Student: The target is a TonB-dependent receptor from Capnocytophaga, possibly just one domain of it: MFVQCKDVNARERDACFYDFFSQYIKQSILKSPYKELEGEATLLFSVEKDGSVALVRCVASSLYIRKEVQRTMDQFPKLIPAQQWGKPVRYFYRCRIRLN

The starting binder is this nanobody: EVQLLESGGGLVQPGGSLRLSCAASGRTSSINFMGWFRQAPGKGREFVATILVEVDYTYYGDSVKGRFTISRDNSKNTAYLQMNSLRAEDTAVYYCAASTSDRFTGYSEDDYDYWGQGTQVTVSS

The two are predicted to dock like this:
Amino acid sequence: MFVQCKDVNARERDACFYDFFSQYIKQSILKSPYKELEGEATLLFSVEKDGSVALVRCVASSLYIRKEVQRTMDQFPKLIPAQQWGKPVRYFYRCRIRLN
Amino acid sequence: EVQLLESGGGLVQPGGSLRLSCAASGRTSSINFMGWFRQAPGKGREFVATILVEVDYTYYGDSVKGRFTISRDNSKNTAYLQMNSLRAEDTAVYYCAASTSDRFTGYSEDDYDYWGQGTQVTVSS
Repeated sequence: MFVQCKDVNARERDACFYDFFSQYIKQSILKSPYKELEGEATLLFSVEKDGSVALVRCVASSLYIRKEVQRTMDQFPKLIPAQQWGKPVRYFYRCRIRLN
Repeated sequence: EVQLLESGGGLVQPGGSLRLSCAASGRTSSINFMGWFRQAPGKGREFVATILVEVDYTYYGDSVKGRFTISRDNSKNTAYLQMNSLRAEDTAVYYCAASTSDRFTGYSEDDYDYWGQGTQVTVSS
């Protein structure tokens, strides 16, 4: 979970998380050599118990989008891990991103 | 408003094979992943396998790894569970499940929104 989302109520946390995640990916791609990438990607990633982020799968409309997603995820900062019964757990997240 | 219909259960000898099918109908475009659970007599429901719809990703329970394979036919909105090298302890009612959630642990019943009525698999000599 992003630090910016930690104080929102439970119903809004998912929307907050995916909003920040999408913006992070889009901003990172805008800094790439392929600045005007169009298309979409569906990511499966995990946030580990220690907060580290790992890309598990990426299905993208082009190879260039896949490469930029992979680079961004490799450098992704640690997040607040998901909690179950007060303990950190690994959680998988599925996120679709559109690049226009 | 997703409905799940299992088929393919039955009686099989130890070491045999069986393929289960789960056809999804209704608002199937919202399904993000499908899975199988099983419940043996007197036991709680046990996770078997899951498959994600848009990415080619599968995940298996420890007791079935290497013996069972989950797959999906996207054109039919149907998930399959191929069960090989069956053992007596695989005897259970097998339930198909589906989820619209974008996050999950991979093994929790709470990850799944929709459930079928189950199909019996019996492994007996």

Where do they meet?

Tutor: Mostly along the target's strands. The binder's CDR2 loop covers target T42, L44, V56, R57 and V59, while CDR3 runs beside target Y91 through R94 and reaches the helical residues D14 and Y18. Numbering is sequential along each chain and follows no antibody scheme. All structures and binding effects here are computed estimates, untested by experiment.

Student: The first step makes Y57L and D102Q. Binder Y57 in CDR2 rests on target L44 and V56. D102 in CDR3 touches target Y18, hydrogen-bonds through backbone to Y18 and R94, and forms a salt bridge with R94. Can the pair be regarded as beneficial?

Tutor: No, it is predicted to be highly detrimental, and no reliable pose emerges. Losing an aromatic ring and a charge together may weaken both loops' hold. The starting design remains the parent, the best design so far, on which each step builds.

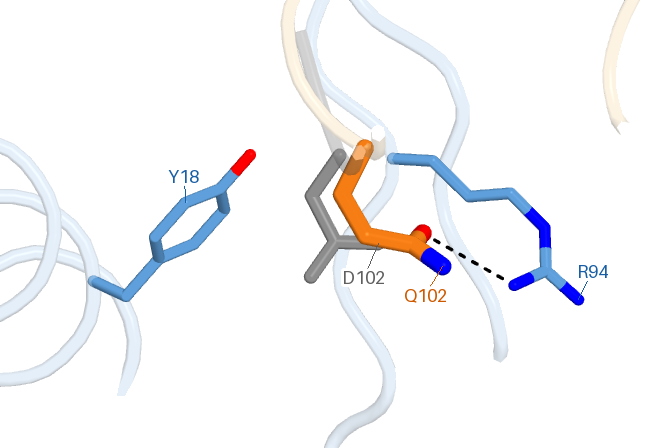
D102Q is shown near target Y18 and R94, with the old side chain gray, the new one orange and target residues blue. In every panel, a dashed line is a polar contact in that particular model; only those that persist from model to model count as bonds in the text.

Student: In CDR2, L52 touches target L44, and V55 lies against target T42, R57 and V59. What happens to binding with L52G and V55E?

Tutor: It probably deteriorates sharply, and the binder cannot be placed with confidence. Removing one hydrophobic side chain and charging another plausibly spoils the packing on these strands.

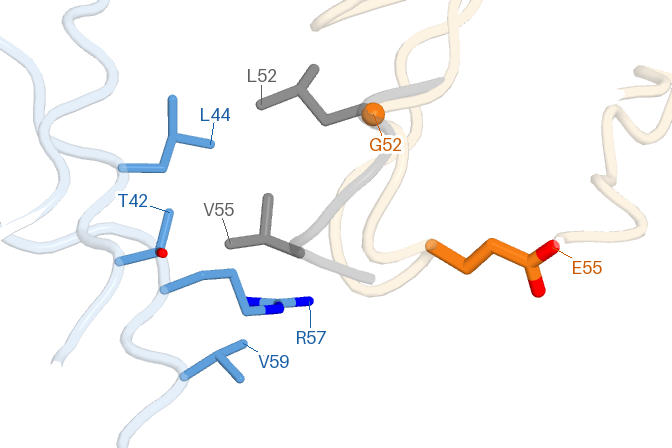
V55E and L52G are laid onto the parent's pose beside target T42, L44, R57 and V59.

Student: Binder D56 has a backbone hydrogen bond to target R57, and its neighbor Y57 covers target L44 and V56. Should the D56Y, Y57D variant bind worse than the parent?

Tutor: Yes, far worse by prediction, with no trustworthy pose. The swap puts a carboxylate where a ring met hydrophobic side chains, which is probably costly, though either substitution could contribute.

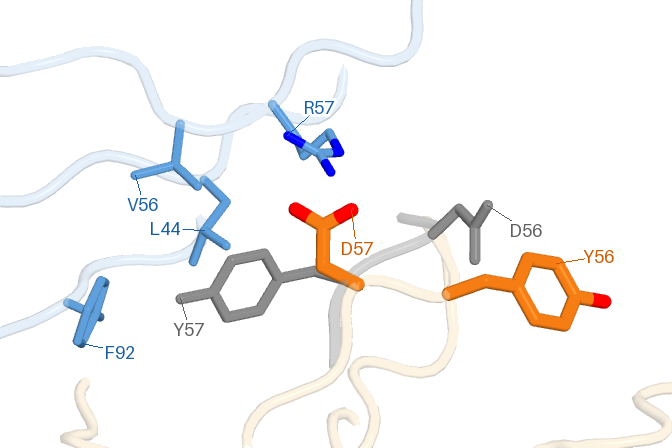
Y57D and D56Y are overlaid on the parent's pose near target L44, V56, R57 and F92.

Student: True or false: V55F, replacing the valine against target T42, R57 and V59, would boost affinity.

Tutor: False; predicted affinity stays about level, so the parent is kept. The ring retains those partners and adds target L43, L44 and R94, while binder Y57 reaches target F92. However, binder N32 loses its hydrogen bond to target R94, E54 its salt bridge to target R96, and F104 its contact with target L44. The gains and losses may cancel.

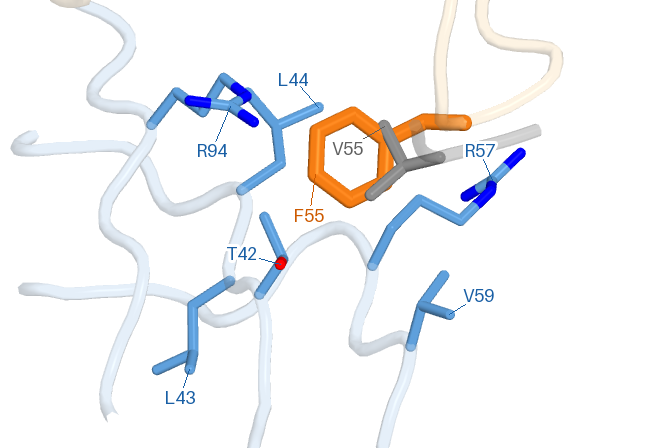
V55F is shown among target T42, L43, L44, R57, V59 and R94.

Student: Next come Y57W, over target L44 and V56, and R103A in CDR3, where the arginine lies against target Y91 and Y93 and forms a salt bridge with target D14. Is binding tighter or looser?

Tutor: Tighter, as modeled, and this becomes the parent. W57 keeps both contacts and adds target F92. A103 gives up D14, still touches both tyrosines, and gains a backbone hydrogen bond to Y91. A broader ring may cover the hydrophobic patch better, and alanine may let CDR3 settle closer, but this step cannot divide the credit.

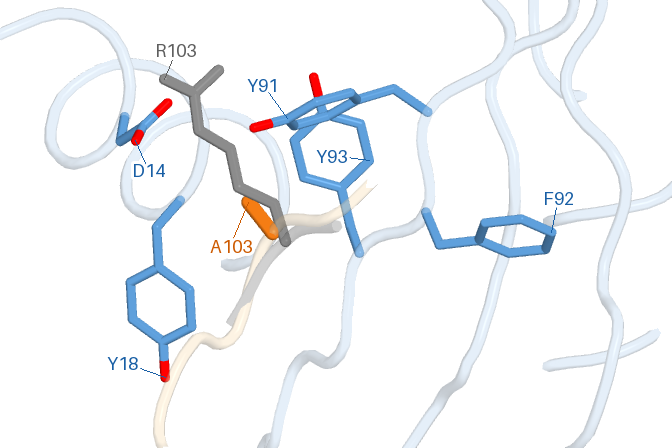
R103A is shown with target D14, Y18, Y91, F92 and Y93.

Student: In this parent, D102 holds target R94 by a salt bridge and a backbone-to-backbone hydrogen bond. Is D102G beneficial?

Tutor: No, it is expected to be very detrimental. The backbone bond survives, another forms to target Y18, and binder L52 and V53 pick up contacts with R94, but the salt bridge is gone. Having no side chain here may leave the loop too flexible and R94 poorly supported.

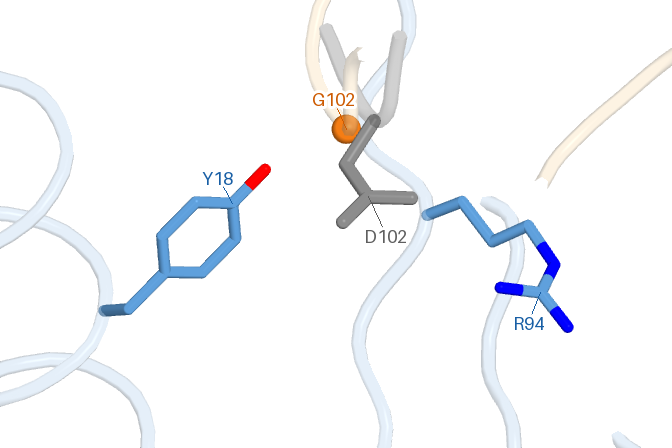
D102G is shown beside target Y18 and R94.

Student: What happens when D102G, at that same R94 contact, comes with W57Y, replacing the tryptophan on target L44, V56 and F92?

Tutor: Binding probably deteriorates greatly. Y57 keeps those partners and hydrogen-bonds to target R90, while G102 again makes only backbone bonds to target Y18 and R94. The glycine alone could account for the loss.

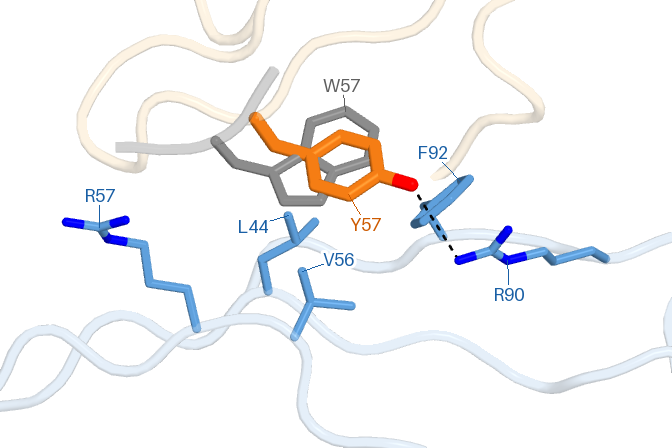
W57Y is shown with target L44, V56, R57, R90 and F92.

Student: Now D102G, again replacing the partner of target R94, is paired with Y107L, at a CDR3 tyrosine without lasting target contact. Should this bind worse than the parent?

Tutor: Yes, it is predicted to be much worse. G102 bonds as before, L107 also lacks a stable contact, and binder A103 gains a backbone hydrogen bond to target Y18. Since the glycine is already so costly, this says little about L107.

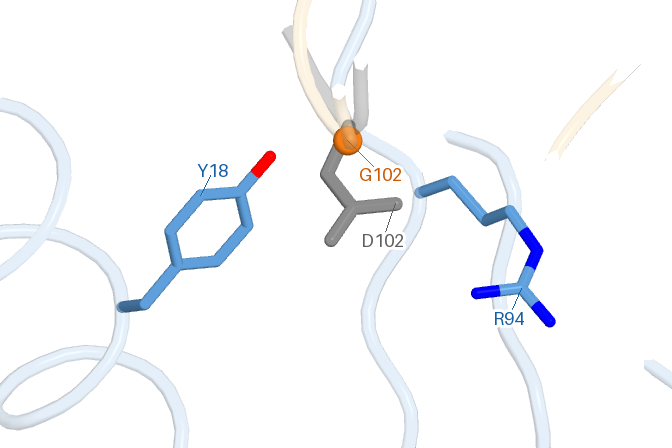
D102G in this double variant is shown near target Y18 and R94.

Student: Binder T105 in CDR3 leans on target Y91, and W57 on target L44, V56 and F92. True or false: W57Y with T105S would raise affinity.

Tutor: False; computed affinity goes down. S105 still touches Y91, but Y57 retains only F92. Binder L52 gains contact with F92, and target R94 gains packing from binder D102 while losing it from N32. Thinner coverage of the hydrophobic patch may be responsible, though the serine could share the blame.

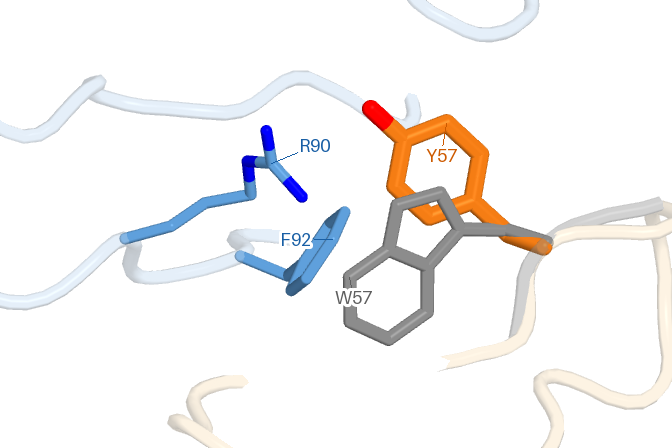
W57Y is shown near target R90 and F92, with the parent laid onto the variant's pose.

Student: With D102P and T105D, at the residues that meet target R94 and Y91 respectively, does the binder hold more tightly or more loosely?

Tutor: Far more loosely, by prediction, and without a dependable pose. Proline lacks a backbone NH and restricts the loop's shape, which could disturb pairing with the target strand. Aspartate may also sit poorly against the Y91 ring.

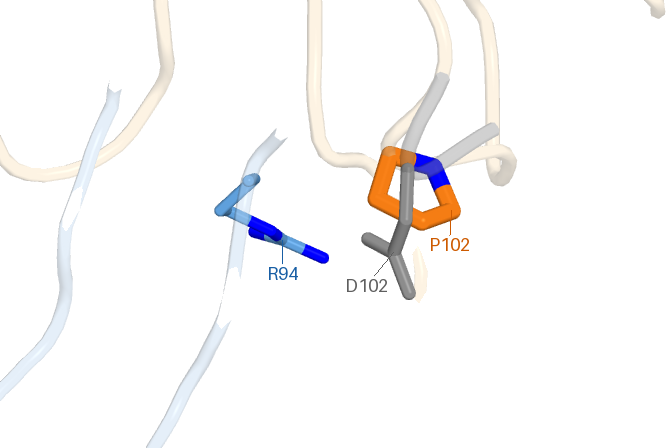
D102P is laid onto the parent's pose beside target R94.

Student: Can W57Y, on target L44, V56 and F92, be considered beneficial together with Y107L, where the tyrosine has no regular partner on the target?

Tutor: No, the modeled effect is strongly detrimental. Y57 keeps V56 and F92 but loses L44, and L107 finds no lasting contact. The drop exceeds that for W57Y with T105S, suggesting that Y107 matters in a way its contacts do not show.

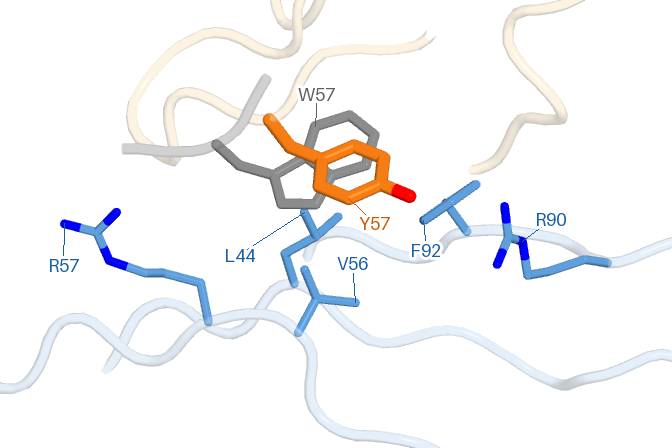
W57Y is shown against target L44, V56, R57, R90 and F92.

Student: N32 in CDR1 touches and hydrogen-bonds to target R94, and E54 in CDR2 forms salt bridges with target R94 and R96. What happens with N32I and E54K?

Tutor: Binding probably falls steeply, and the pose becomes uncertain. Lysine would face two arginines of like charge, and isoleucine's side chain cannot hydrogen-bond, so both are plausible causes.

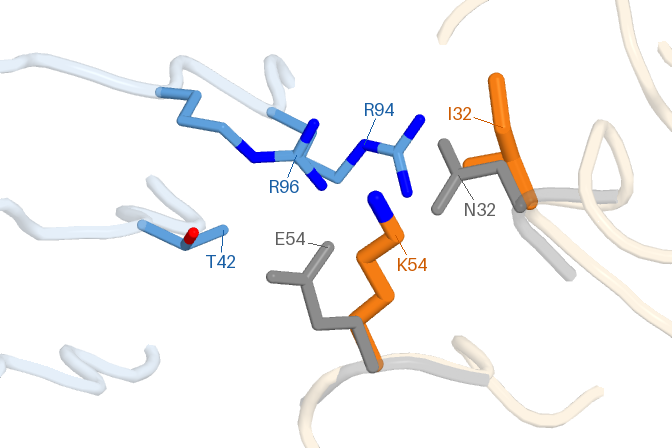
E54K and N32I are overlaid on the parent's pose near target T42, R94 and R96.

Student: In the present parent, binder V55 touches only target R57. Should V55L bind worse?

Tutor: No, it is predicted to bind better, and it becomes the parent. L55 reaches target T42, L44 and V59 as well as R57. Leucine seems long enough to fill this space without unsettling its neighbors, as phenylalanine appears to do.

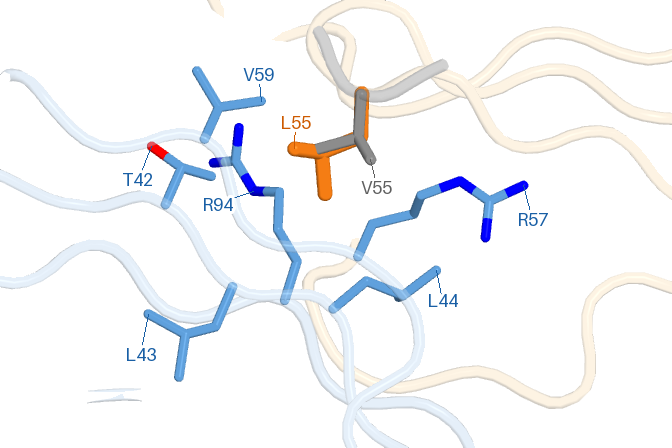
V55L is shown among target T42, L43, L44, R57, V59 and R94.

Student: Binder T105 rests on target Y91, and Y107 now grazes target Q84. True or false: T105S with Y107L would boost affinity.

Tutor: False; expected affinity drops a long way. The pose is too uncertain for reading contacts. Both substitutions occur in earlier unfavorable pairs, and this step cannot separate them.

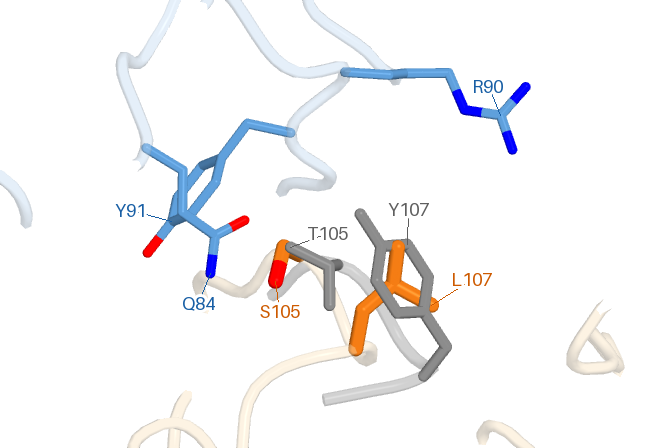
T105S and Y107L are shown with target Q84, R90 and Y91.

Student: Binder W57 currently sits on target L44 and F92. Does W57Y alone bind more tightly or more loosely?

Tutor: More loosely, in the prediction. Y57 touches target L44 and V56 but misses F92. Binder D56 also loses its backbone bond to target R57, and F104 its contact with target L44. This isolates a preference for tryptophan, whose larger ring may steady the surrounding interface.

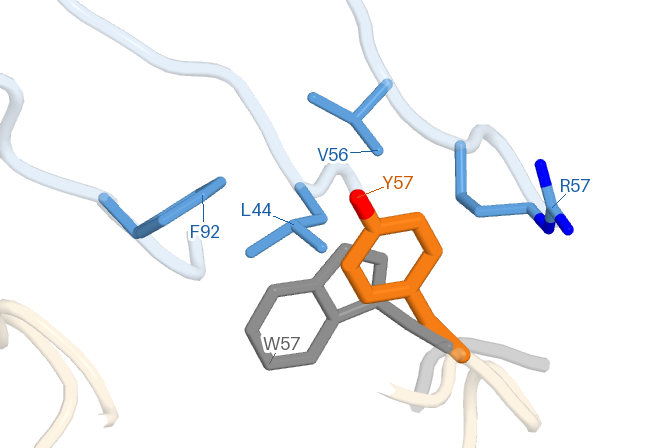
W57Y is shown beside target L44, V56, R57 and F92.

Student: And is Y107L alone beneficial, given that the tyrosine only brushes target Q84?

Tutor: No, it is predicted to be severely detrimental. L107 makes no stable contact, and backbone hydrogen bonds vanish between binder D56 and target R57 and between binder A103 and target Y91. The tyrosine's own contact cannot explain so large a loss; perhaps it supports the shape of the binding loops.

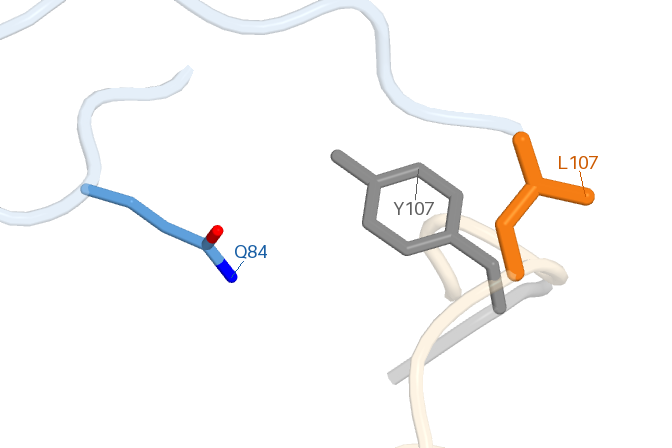
Y107L is shown near target Q84.

Student: Binder W57 covers target L44 and F92, while A103 touches target Y91 and Y93, with a backbone bond to Y91. What happens with W57V and A103F?

Tutor: Binding probably worsens greatly. V57 touches target L44 and R57, leaving F92 to binder Y59. F103 keeps both tyrosines and reaches target D14 but loses the backbone bond. Binder L55 replaces D56 in bonding to target R57, and D102 loses its bond to target Y18. Too little bulk at 57, too much at 103, or both may shift the loops.

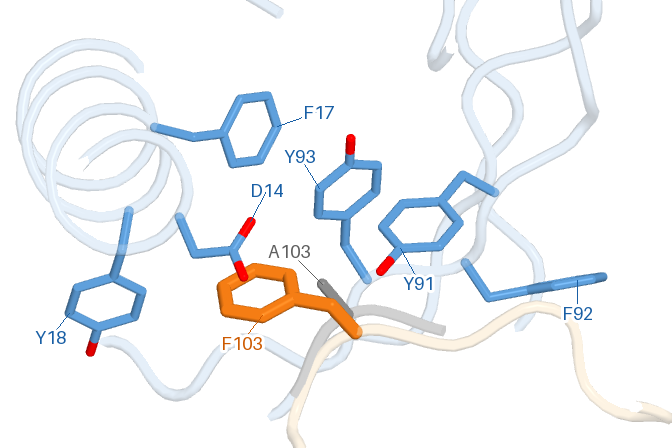
A103F is shown with target D14, F17, Y18, Y91, F92 and Y93.

Student: F33 in CDR1 has no persistent target contact. Binder D102 has backbone bonds to target Y18 and R94, plus packing and a salt bridge with R94. Should F33L with D102T bind worse than the parent?

Tutor: No, it is expected to bind better, and both substitutions are carried forward. T102 loses the salt bridge but keeps the other contacts and adds another hydrogen bond to Y18, so the charge is dispensable in this setting. That bond may help, or L33, still without steady target contact, may act within the binder; neither is tested alone.

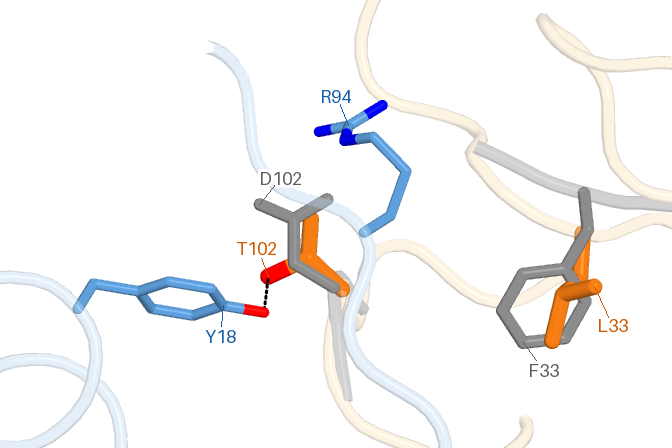
D102T and F33L are shown with target Y18 and R94.

Student: Binder F104 lies on target L44 and F92 and pairs with the F92 backbone. Is binding tighter or looser with F104W plus T102A, replacing the threonine on target Y18 and R94?

Tutor: Looser, as computed. A102 keeps its backbone bonds but loses the extra Y18 hydrogen bond and the R94 packing. W104 keeps its contacts and adds R94, while binder A103 loses its backbone bond to target Y91. The missing hydroxyl or crowding by the larger ring could explain it.

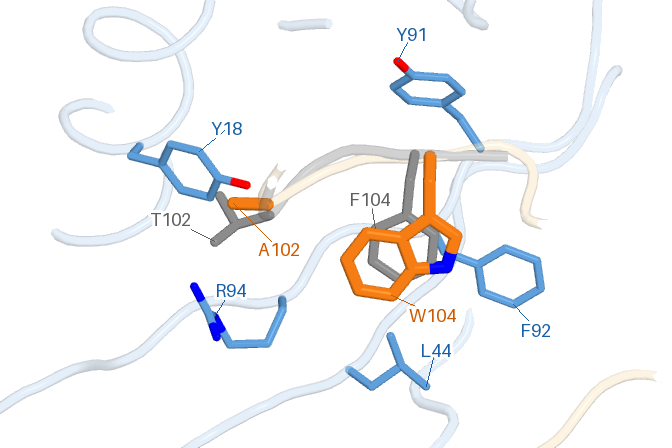
F104W and T102A are shown with target Y18, L44, Y91, F92 and R94.

Student: Which design is best overall?

Tutor: The one carrying F33L, V55L, Y57W, D102T and R103A. It has a confidently modeled interface and is predicted to bind far better than the start. Its sequence is: EVQLLESGGGLVQPGGSLRLSCAASGRTSSINLMGWFRQAPGKGREFVATILVELDWTYYGDSVKGRFTISRDNSKNTAYLQMNSLRAEDTAVYYCAASTSTAFTGYSEDDYDYWGQGTQVTVSS

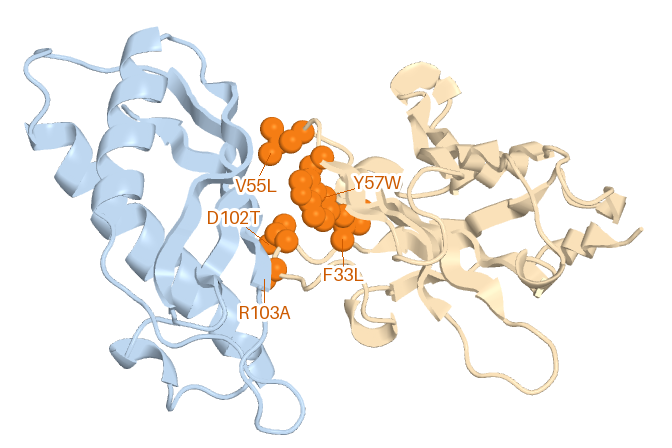
The final complex is shown with the target pale blue, the binder pale orange and side chains that differ from the start as orange spheres.

Student: What does this target want from a binder?

Tutor: The predictions favor well-sized hydrophobic cover around target L44 and F92, supplied by binder L52, L55, W57 and F104. Single substitutions support leucine over valine at 55, where phenylalanine brings no gain, and tryptophan over tyrosine at 57. Beside that patch, acidic E54 on the binder meets target R94 and R96.

In CDR3, they favor preserving the backbone hydrogen bonds to target Y91, F92 and R94. The best design has a small hydrogen-bonding threonine at 102, alanine at 103 and threonine at 105, although the evidence for these choices comes from paired substitutions. Binder Y107 is worth keeping despite hardly meeting the target.

The predictions most clearly disfavor glycine at binder position 102 and leucine at 107. Paired steps also caution against proline at 102, positive charge at 54, stripping the side chain from 52, acids at 55, 57 or 105, and smaller aliphatic residues at 57.